# Designing a minibinder against a predicted thioesterase from Eubacteriales

Target sequence: MKYQVFKREINYYETDKMQVVHHSNYIRYLEECRMDFMRQIGFDYAKMEQSGIMVPVLSVSCNYKNPARFGETICIVPKVERMHGVKYEMSYRIYSEDFSVLHNEAASSHCFVDLDFKPIRLKKEYPELYNRMTELVGVELYDVSSGV

Starting binder: GLVEAVLDFLEEADEALREGDAEEAYAFLDILSDPDGNNPFANLVEALLRDPSSESGRRFRRILRRMKRRYDRNRDRYADSPRLREVFERLFAQ

Folding the sequences together gives this model.
Amino acid sequence: MKYQVFKREINYYETDKMQVVHHSNYIRYLEECRMDFMRQIGFDYAKMEQSGIMVPVLSVSCNYKNPARFGETICIVPKVERMHGVKYEMSYRIYSEDFSVLHNEAASSHCFVDLDFKPIRLKKEYPELYNRMTELVGVELYDVSSGV
Amino acid sequence: GLVEAVLDFLEEADEALREGDAEEAYAFLDILSDPDGNNPFANLVEALLRDPSSESGRRFRRILRRMKRRYDRNRDRYADSPRLREVFERLFAQ
């Protein structure tokens, strides 16, 4: 797979009076990255929801390393850590644009439900999505040491 | 609503066990047993089980006990799983 690392610029309204990203906004950046990742693997969130698949967040954690500031561009590298079928787990690393600074280490977990919150057994009901996610478990989508 | 959802999660876990899919059965039960992550499903289960007057809590326990008995009798068939045993213990402790 040729994954394009998610990049975004830090906006002024995302920073506090110390000109650094307010810690709460990192969670939103993870969501942006996750939505882009799912689109790149063929399962755009908007289309999934139109098909009756919702993907609620069960947990999110962030470990704040070095602050990012207004005007900087960040790169976010996701990784599928586990795929259980109804549940999956991701990790993320947020870097400066040149990958020289680590800003954040994060994790999240998610489940699949229909519009009535009934669980979706992905292996049975959406085997293409299940298989695609399973193929990516443990895959390093970007090698920071080599720049690919 | 969410009460029906958590019961549906439990029933799907039971179906996964009967099919021999220990990993998916674990995942369903794990979702219901991990309140620390602001998990609405697990938080609801904890609340239901804490209330002795809850009919939904009593139904949840009855189904869970039935599942555990089936799992214990069929460990060879279901591929004995330390994670499944741990998640059952977490749920029964509530």

All structures and binding effects described here were computed by a model, not measured.

## D21E+F28Y

The starting binder was the first template, the best design so far. Its loop residue D21 formed a salt bridge with target K123, while F28, in helix 2, packed against target V86, P119 and R121. With D21E+F28Y, predicted affinity held about steady, and the template stayed.

E21 found no lasting partner, and Y28 kept only V86 and P119. A new salt bridge from binder E12 to target R121 may have compensated.

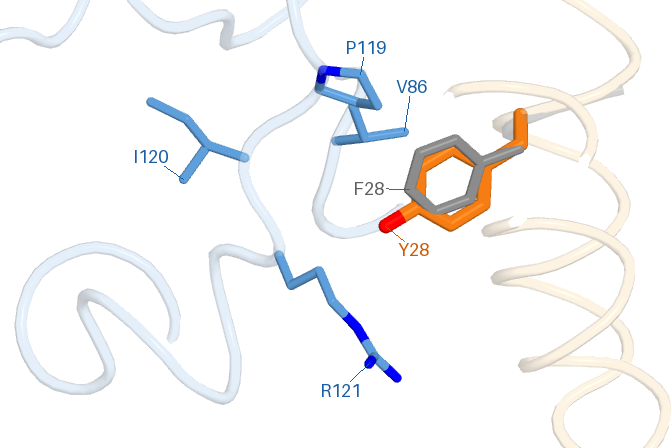
F28Y near target V86, P119 and R121, with the old side chain gray, the new one orange and target residues blue. The close-ups each come from a single predicted structure, whose polar contacts are dashed; the text follows the consensus of the predictions, so the two can differ.

## A27G+F28L

In helix 2, A27 rested against target H84, beside F28 on the V86/P119 patch. With A27G+F28L, the modelled complex seemed more tightly bound, and this became the template.

G27 only grazed the target, while L28 retained V86 and P119. Binder E23 now reached target H84, and E24 hydrogen-bonded to the target's V86 backbone. Smaller side chains may have let the helix settle closer.

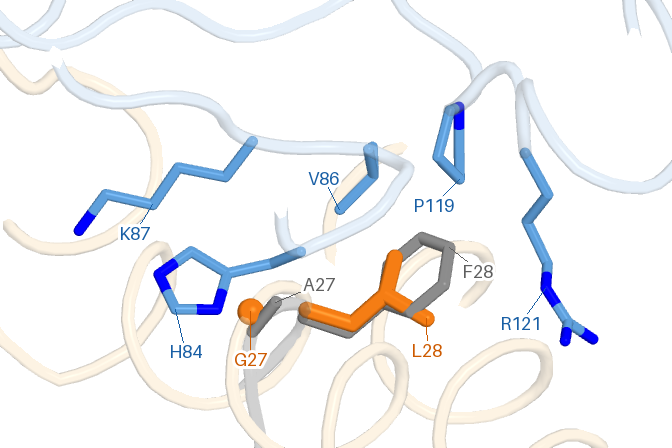
A27G+F28L near target H84, V86 and P119.

## A16W+N38P

A16, in helix 1, barely reached target R121, and loop residue N38 brushed target L58. Scored against the target, A16W+N38P showed a large predicted loss in affinity and was dropped.

W16 packed against target V86, I120 and R121, but binder E12, D21 and E23 lost contacts. The bulky ring may have crowded its neighbors, or proline may have strained the loop.

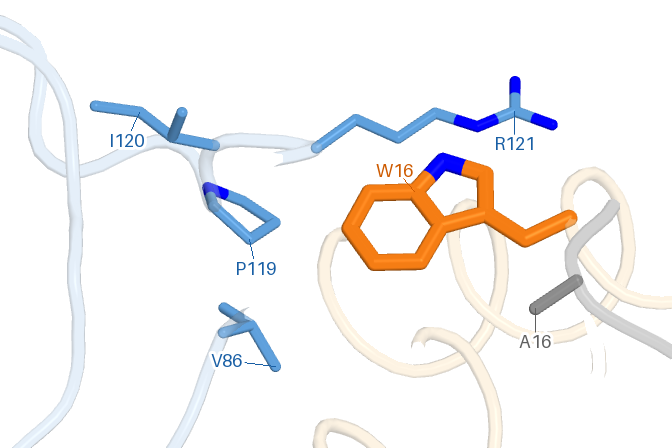
A16W near target V86, I120 and R121.

## D8E+N43Q

D8, in helix 1, lay against target K118; N43, in helix 3, had no steady contact. In the D8E+N43Q variant, predicted recognition of the target improved, and both mutations were carried forward.

E8 spanned target K118 and P119, and binder A5 also gained K118. Glutamate's extra methylene plausibly supplied the reach, although Q43, still without a partner, could have helped indirectly.

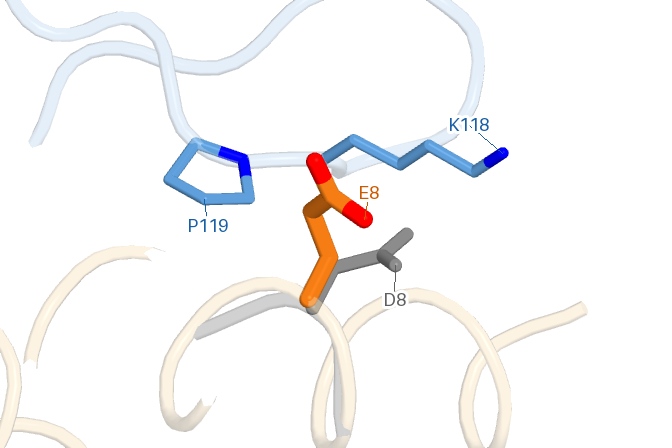
D8E beside target K118 and P119.

## E8Q+E12K

In helix 1, E8 packed on target K118 and P119, and E12 paired with target R121. With E8Q+E12K, binding was predicted to be comparable, so the template was kept.

Q8 preserved the packing, suggesting that length mattered more than charge there. K12 hydrogen-bonded to the target's P119 backbone and paired with its E125, while binder E15 picked up R121. This rearrangement may have offset the lost salt bridges.

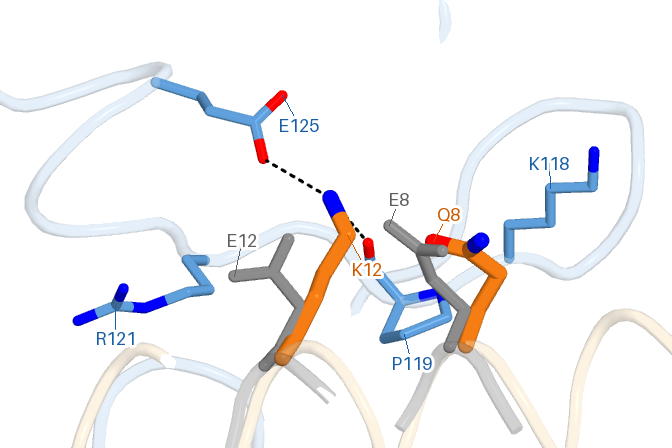
E8Q+E12K near target K118, P119, R121 and E125.

## Y26H+L28F

In helix 2, Y26 leaned on target H84, and L28 on target V86 and P119. Carrying Y26H+L28F, the binder was expected to fall far short of the template, which stayed.

H26 kept H84 and F28 added R121, but binder A5, D21 and E24 lost contacts. Restoring the ring at 28 may have unseated the helix, though histidine could also have been responsible.

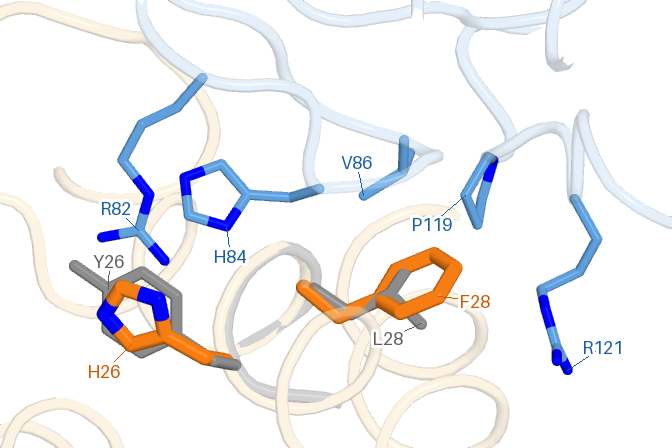
Y26H+L28F near target H84, V86, P119 and R121.

## A5Y+E23L

A5, in helix 1, sat against target F117 and K118, while E23, in helix 2, hydrogen-bonded to target H84. With A5Y+E23L, predicted affinity fell sharply, and the pair was discarded.

The binder shifted on the target. Y5 left F117 and hydrogen-bonded to the P119 backbone, while L23 could only pack against H84. Tyrosine was probably too large for alanine's place.

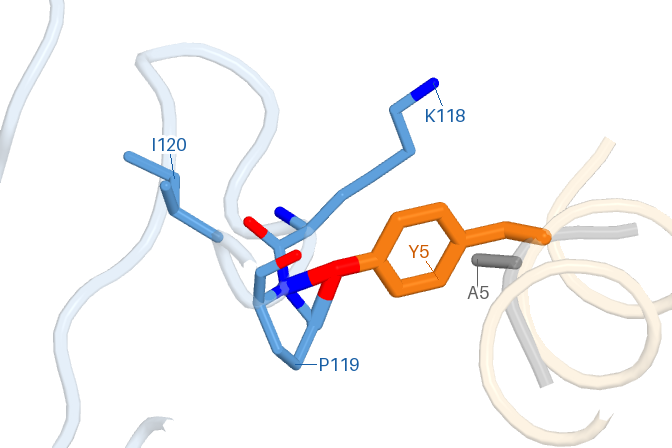
A5Y near target K118 and P119, with the old binder laid onto the new pose.

## I31L+N39T

I31, in helix 2, nestled among target L58, V86, K87 and C111; loop residue N39 skimmed target L58. With I31L+N39T, the modelled complex seemed far more loosely bound, leaving the template in place.

L31 retained only L58 and C111, and T39 had no steady contact. Leucine branches farther from the backbone than isoleucine and may have fitted this largely nonpolar patch poorly.

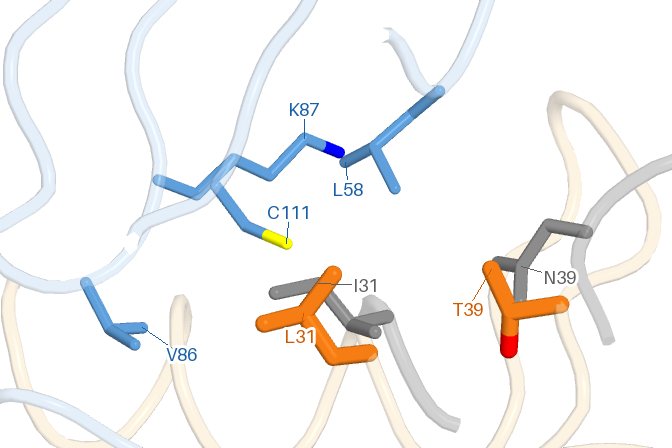
I31L+N39T near target L58, V86, K87 and C111.

## F9I+I31L

F9, in helix 1, covered target V113 and P119, while I31 held its four partners. Variant F9I+I31L brought a large computed loss in affinity and was set aside.

I9 lost V113, and L31 traded L58 and K87 for P119. A second setback involving I31L cast suspicion on leucine, although it was never tested alone.

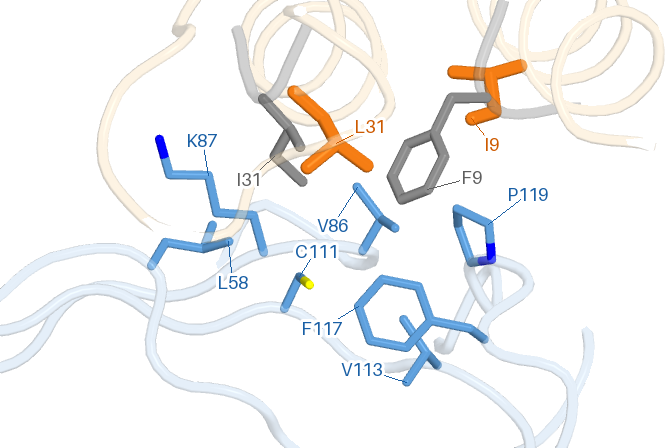
F9I+I31L near target L58, V86, V113 and P119.

## L28Y+Q43N

L28 packed against target V86 and P119, while Q43 had no steady partner. In the L28Y+Q43N variant, predicted recognition was far poorer than in the template, and neither mutation was kept.

Y28 held the same partners, but binder A5 and F9 lost contacts. Tyrosine had earlier been tolerated in place of phenylalanine, so leucine may fit better than either ring. Reverting position 43 could also have contributed.

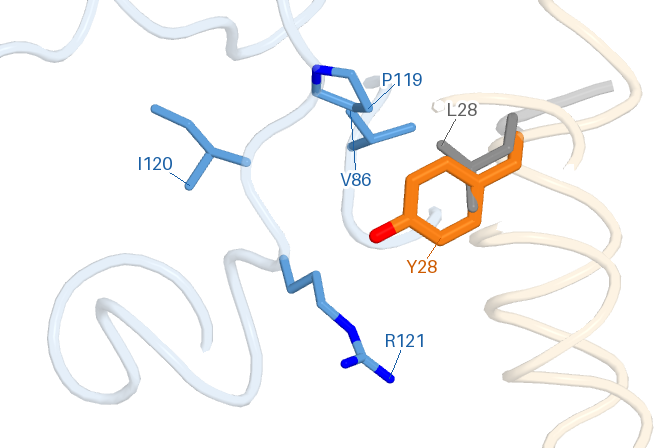
L28Y near target V86 and P119.

## E23D+Y26N

Binder E23 and Y26 both packed against target H84, with E23 adding a hydrogen bond. With E23D+Y26N, binding was predicted to be much poorer, and the template stood.

D23 kept the hydrogen bond and gained a salt bridge to target R82, but N26 lost touch. Shortening both side chains removed their packing against H84, which probably outweighed the new charge pair.

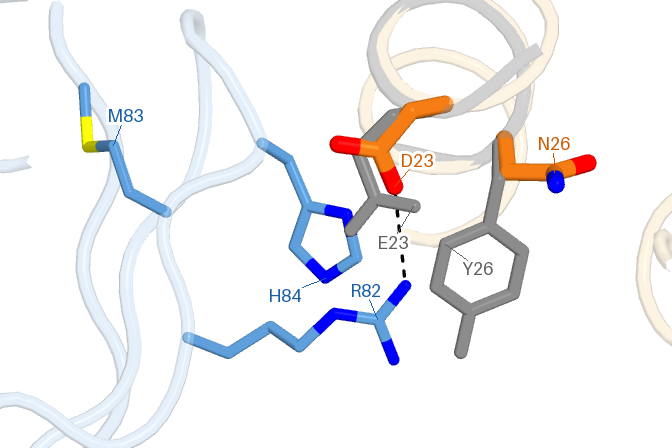
E23D+Y26N near target R82 and H84.

## E15A+E24V

E15, in helix 1, paired with target K124. E24, in helix 2, packed on target G85, bridged to R121 and hydrogen-bonded to the V86 backbone. With E15A+E24V included, the binder was expected to underperform the template badly, so both were dropped.

A15 hardly reached R121, and V24 merely packed against V86 and R121. Removing two carboxylates facing this basic surface was the likely cost.

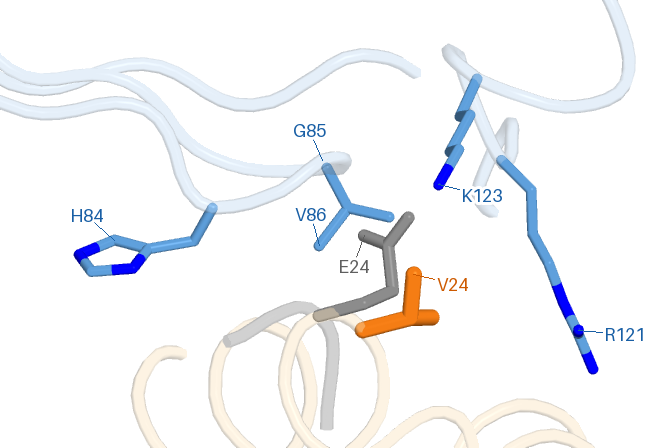
E24V near target G85, V86 and R121.

## G27A+M67A

G27 lightly brushed target H84, V86 and K87, while M67, in helix 4, made no steady contact. With G27A+M67A, predicted affinity rose, giving a new template.

A27 packed on target H84 again, and binder L28 gained R121, although I31 lost V86 and C111. Alanine favors helices more than glycine does, and its return suggested that the earlier gain owed more to F28L. Contacts did not explain any effect of A67.

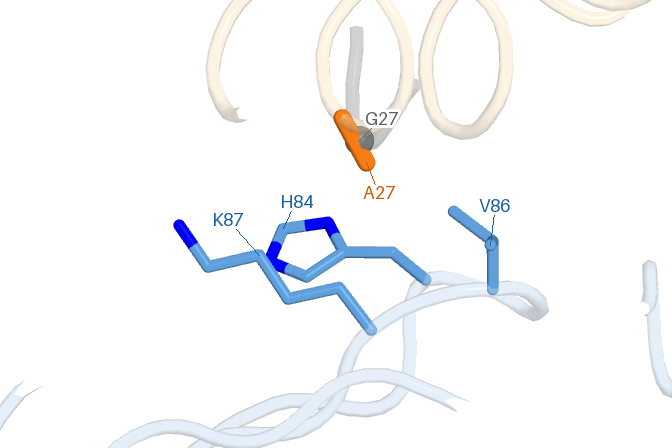
G27A near target H84, V86 and K87.

## F9W+D72E

F9 lay across target V113 and P119; D72, in helix 4, had no lasting partner. With F9W+D72E, the modelled complex seemed more loosely bound, and the template was retained.

W9 added target V86, C111 and a hydrogen bond to the F117 backbone, while binder L28 lost R121. E72 remained without a partner. The contacts offered no clear explanation for the decline.

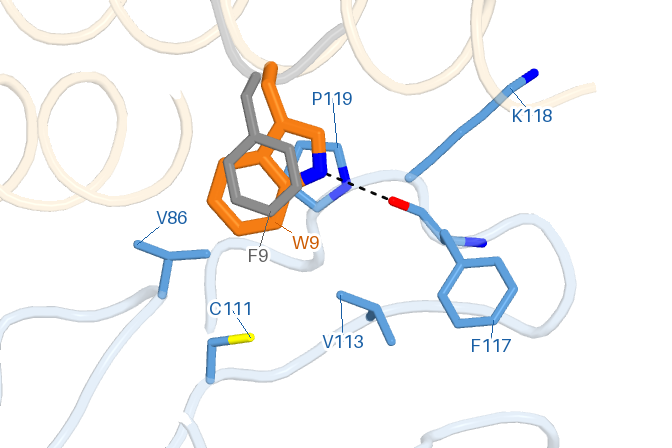
F9W near target V86, C111, V113, F117 and P119.

## E23Y+F41L

E23 now bridged to target R82 as well as hydrogen-bonding to H84, and F41, in helix 3, packed against target F117. Variant E23Y+F41L showed a predicted loss in affinity and was not kept.

Y23 packed on H84 without either polar link, and L41 scarcely reached F117. Losing either the charge or the aromatic contact could explain the result.

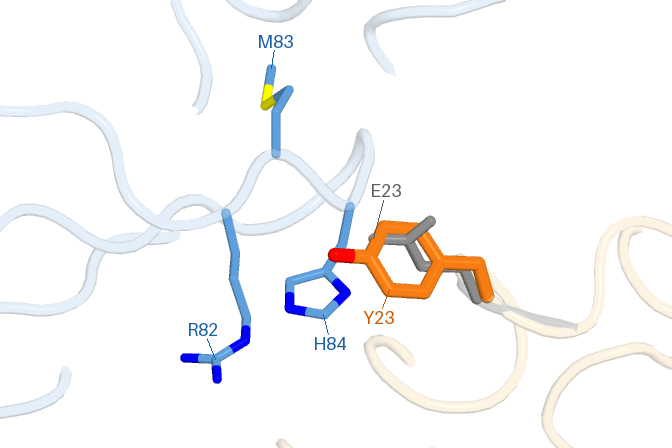
E23Y near target R82 and H84.

## A16P+Y26F

Binder A16 and Y26 only grazed target R121 and H84, respectively. In the A16P+Y26F variant, predicted recognition was far poorer, so the template remained.

F26 packed on H84 and P16 still barely met R121, but binder E19 and D21 lost salt bridges. Proline lacks the backbone NH that a helix needs and may have distorted that stretch.

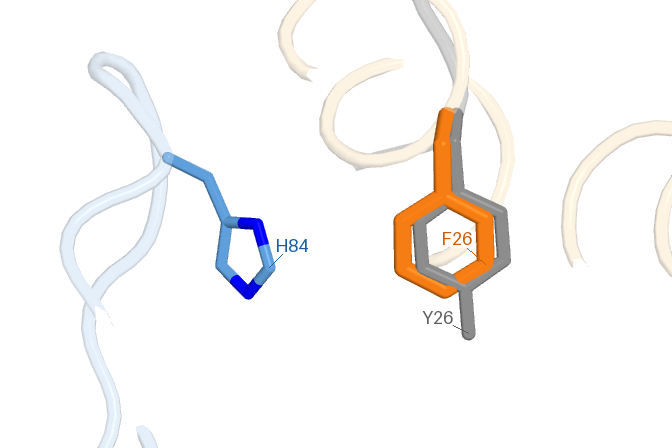
Y26F beside target H84.

## The final design

The best design came from the G27A+M67A variant and differed from the start by D8E+F28L+N43Q+M67A. It was predicted to bind far better than the starting binder, with a confidently modelled interface.

Final binder: GLVEAVLEFLEEADEALREGDAEEAYALLDILSDPDGNNPFAQLVEALLRDPSSESGRRFRRILRRAKRRYDRNRDRYADSPRLREVFERLFAQ

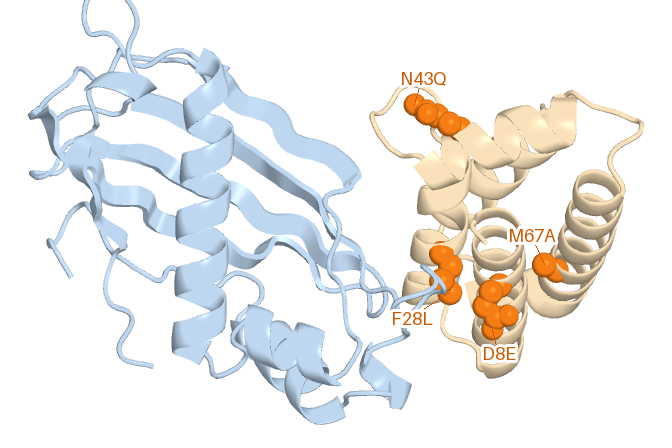
The final complex, with the target pale blue, the binder pale orange and side chains that differ from the start as orange spheres.

## What this target wants

Because mutations came in pairs, individual preferences remained inferences. The predictions favored a closely fitted nonpolar core: binder F9 against target V113 and P119, L28 against V86 and P119, and I31 against L58 and K87. Target F117 was met by binder L2, F41 and a small A5, while E8 provided the length to reach target K118 and P119.

Around that core, the predictions favored acidic residues facing the target's positive charges. Binder E12, E19, D21 and E24 surrounded target R121, with E19 and D21 also reaching K124 and K123, and D30 paired with target K87. Binder E23 engaged target R82 and H84 alongside a compact A27, and E24 bonded to the target's V86 backbone.

The predictions argued against bulky residues at binder positions 5 and 16, proline in helix 1, rings in place of L28, and replacing F9, E23, E24, Y26 or I31 with the alternatives tried. Added contacts from a larger side chain were no guarantee of better predicted binding, especially when its neighbors lost theirs.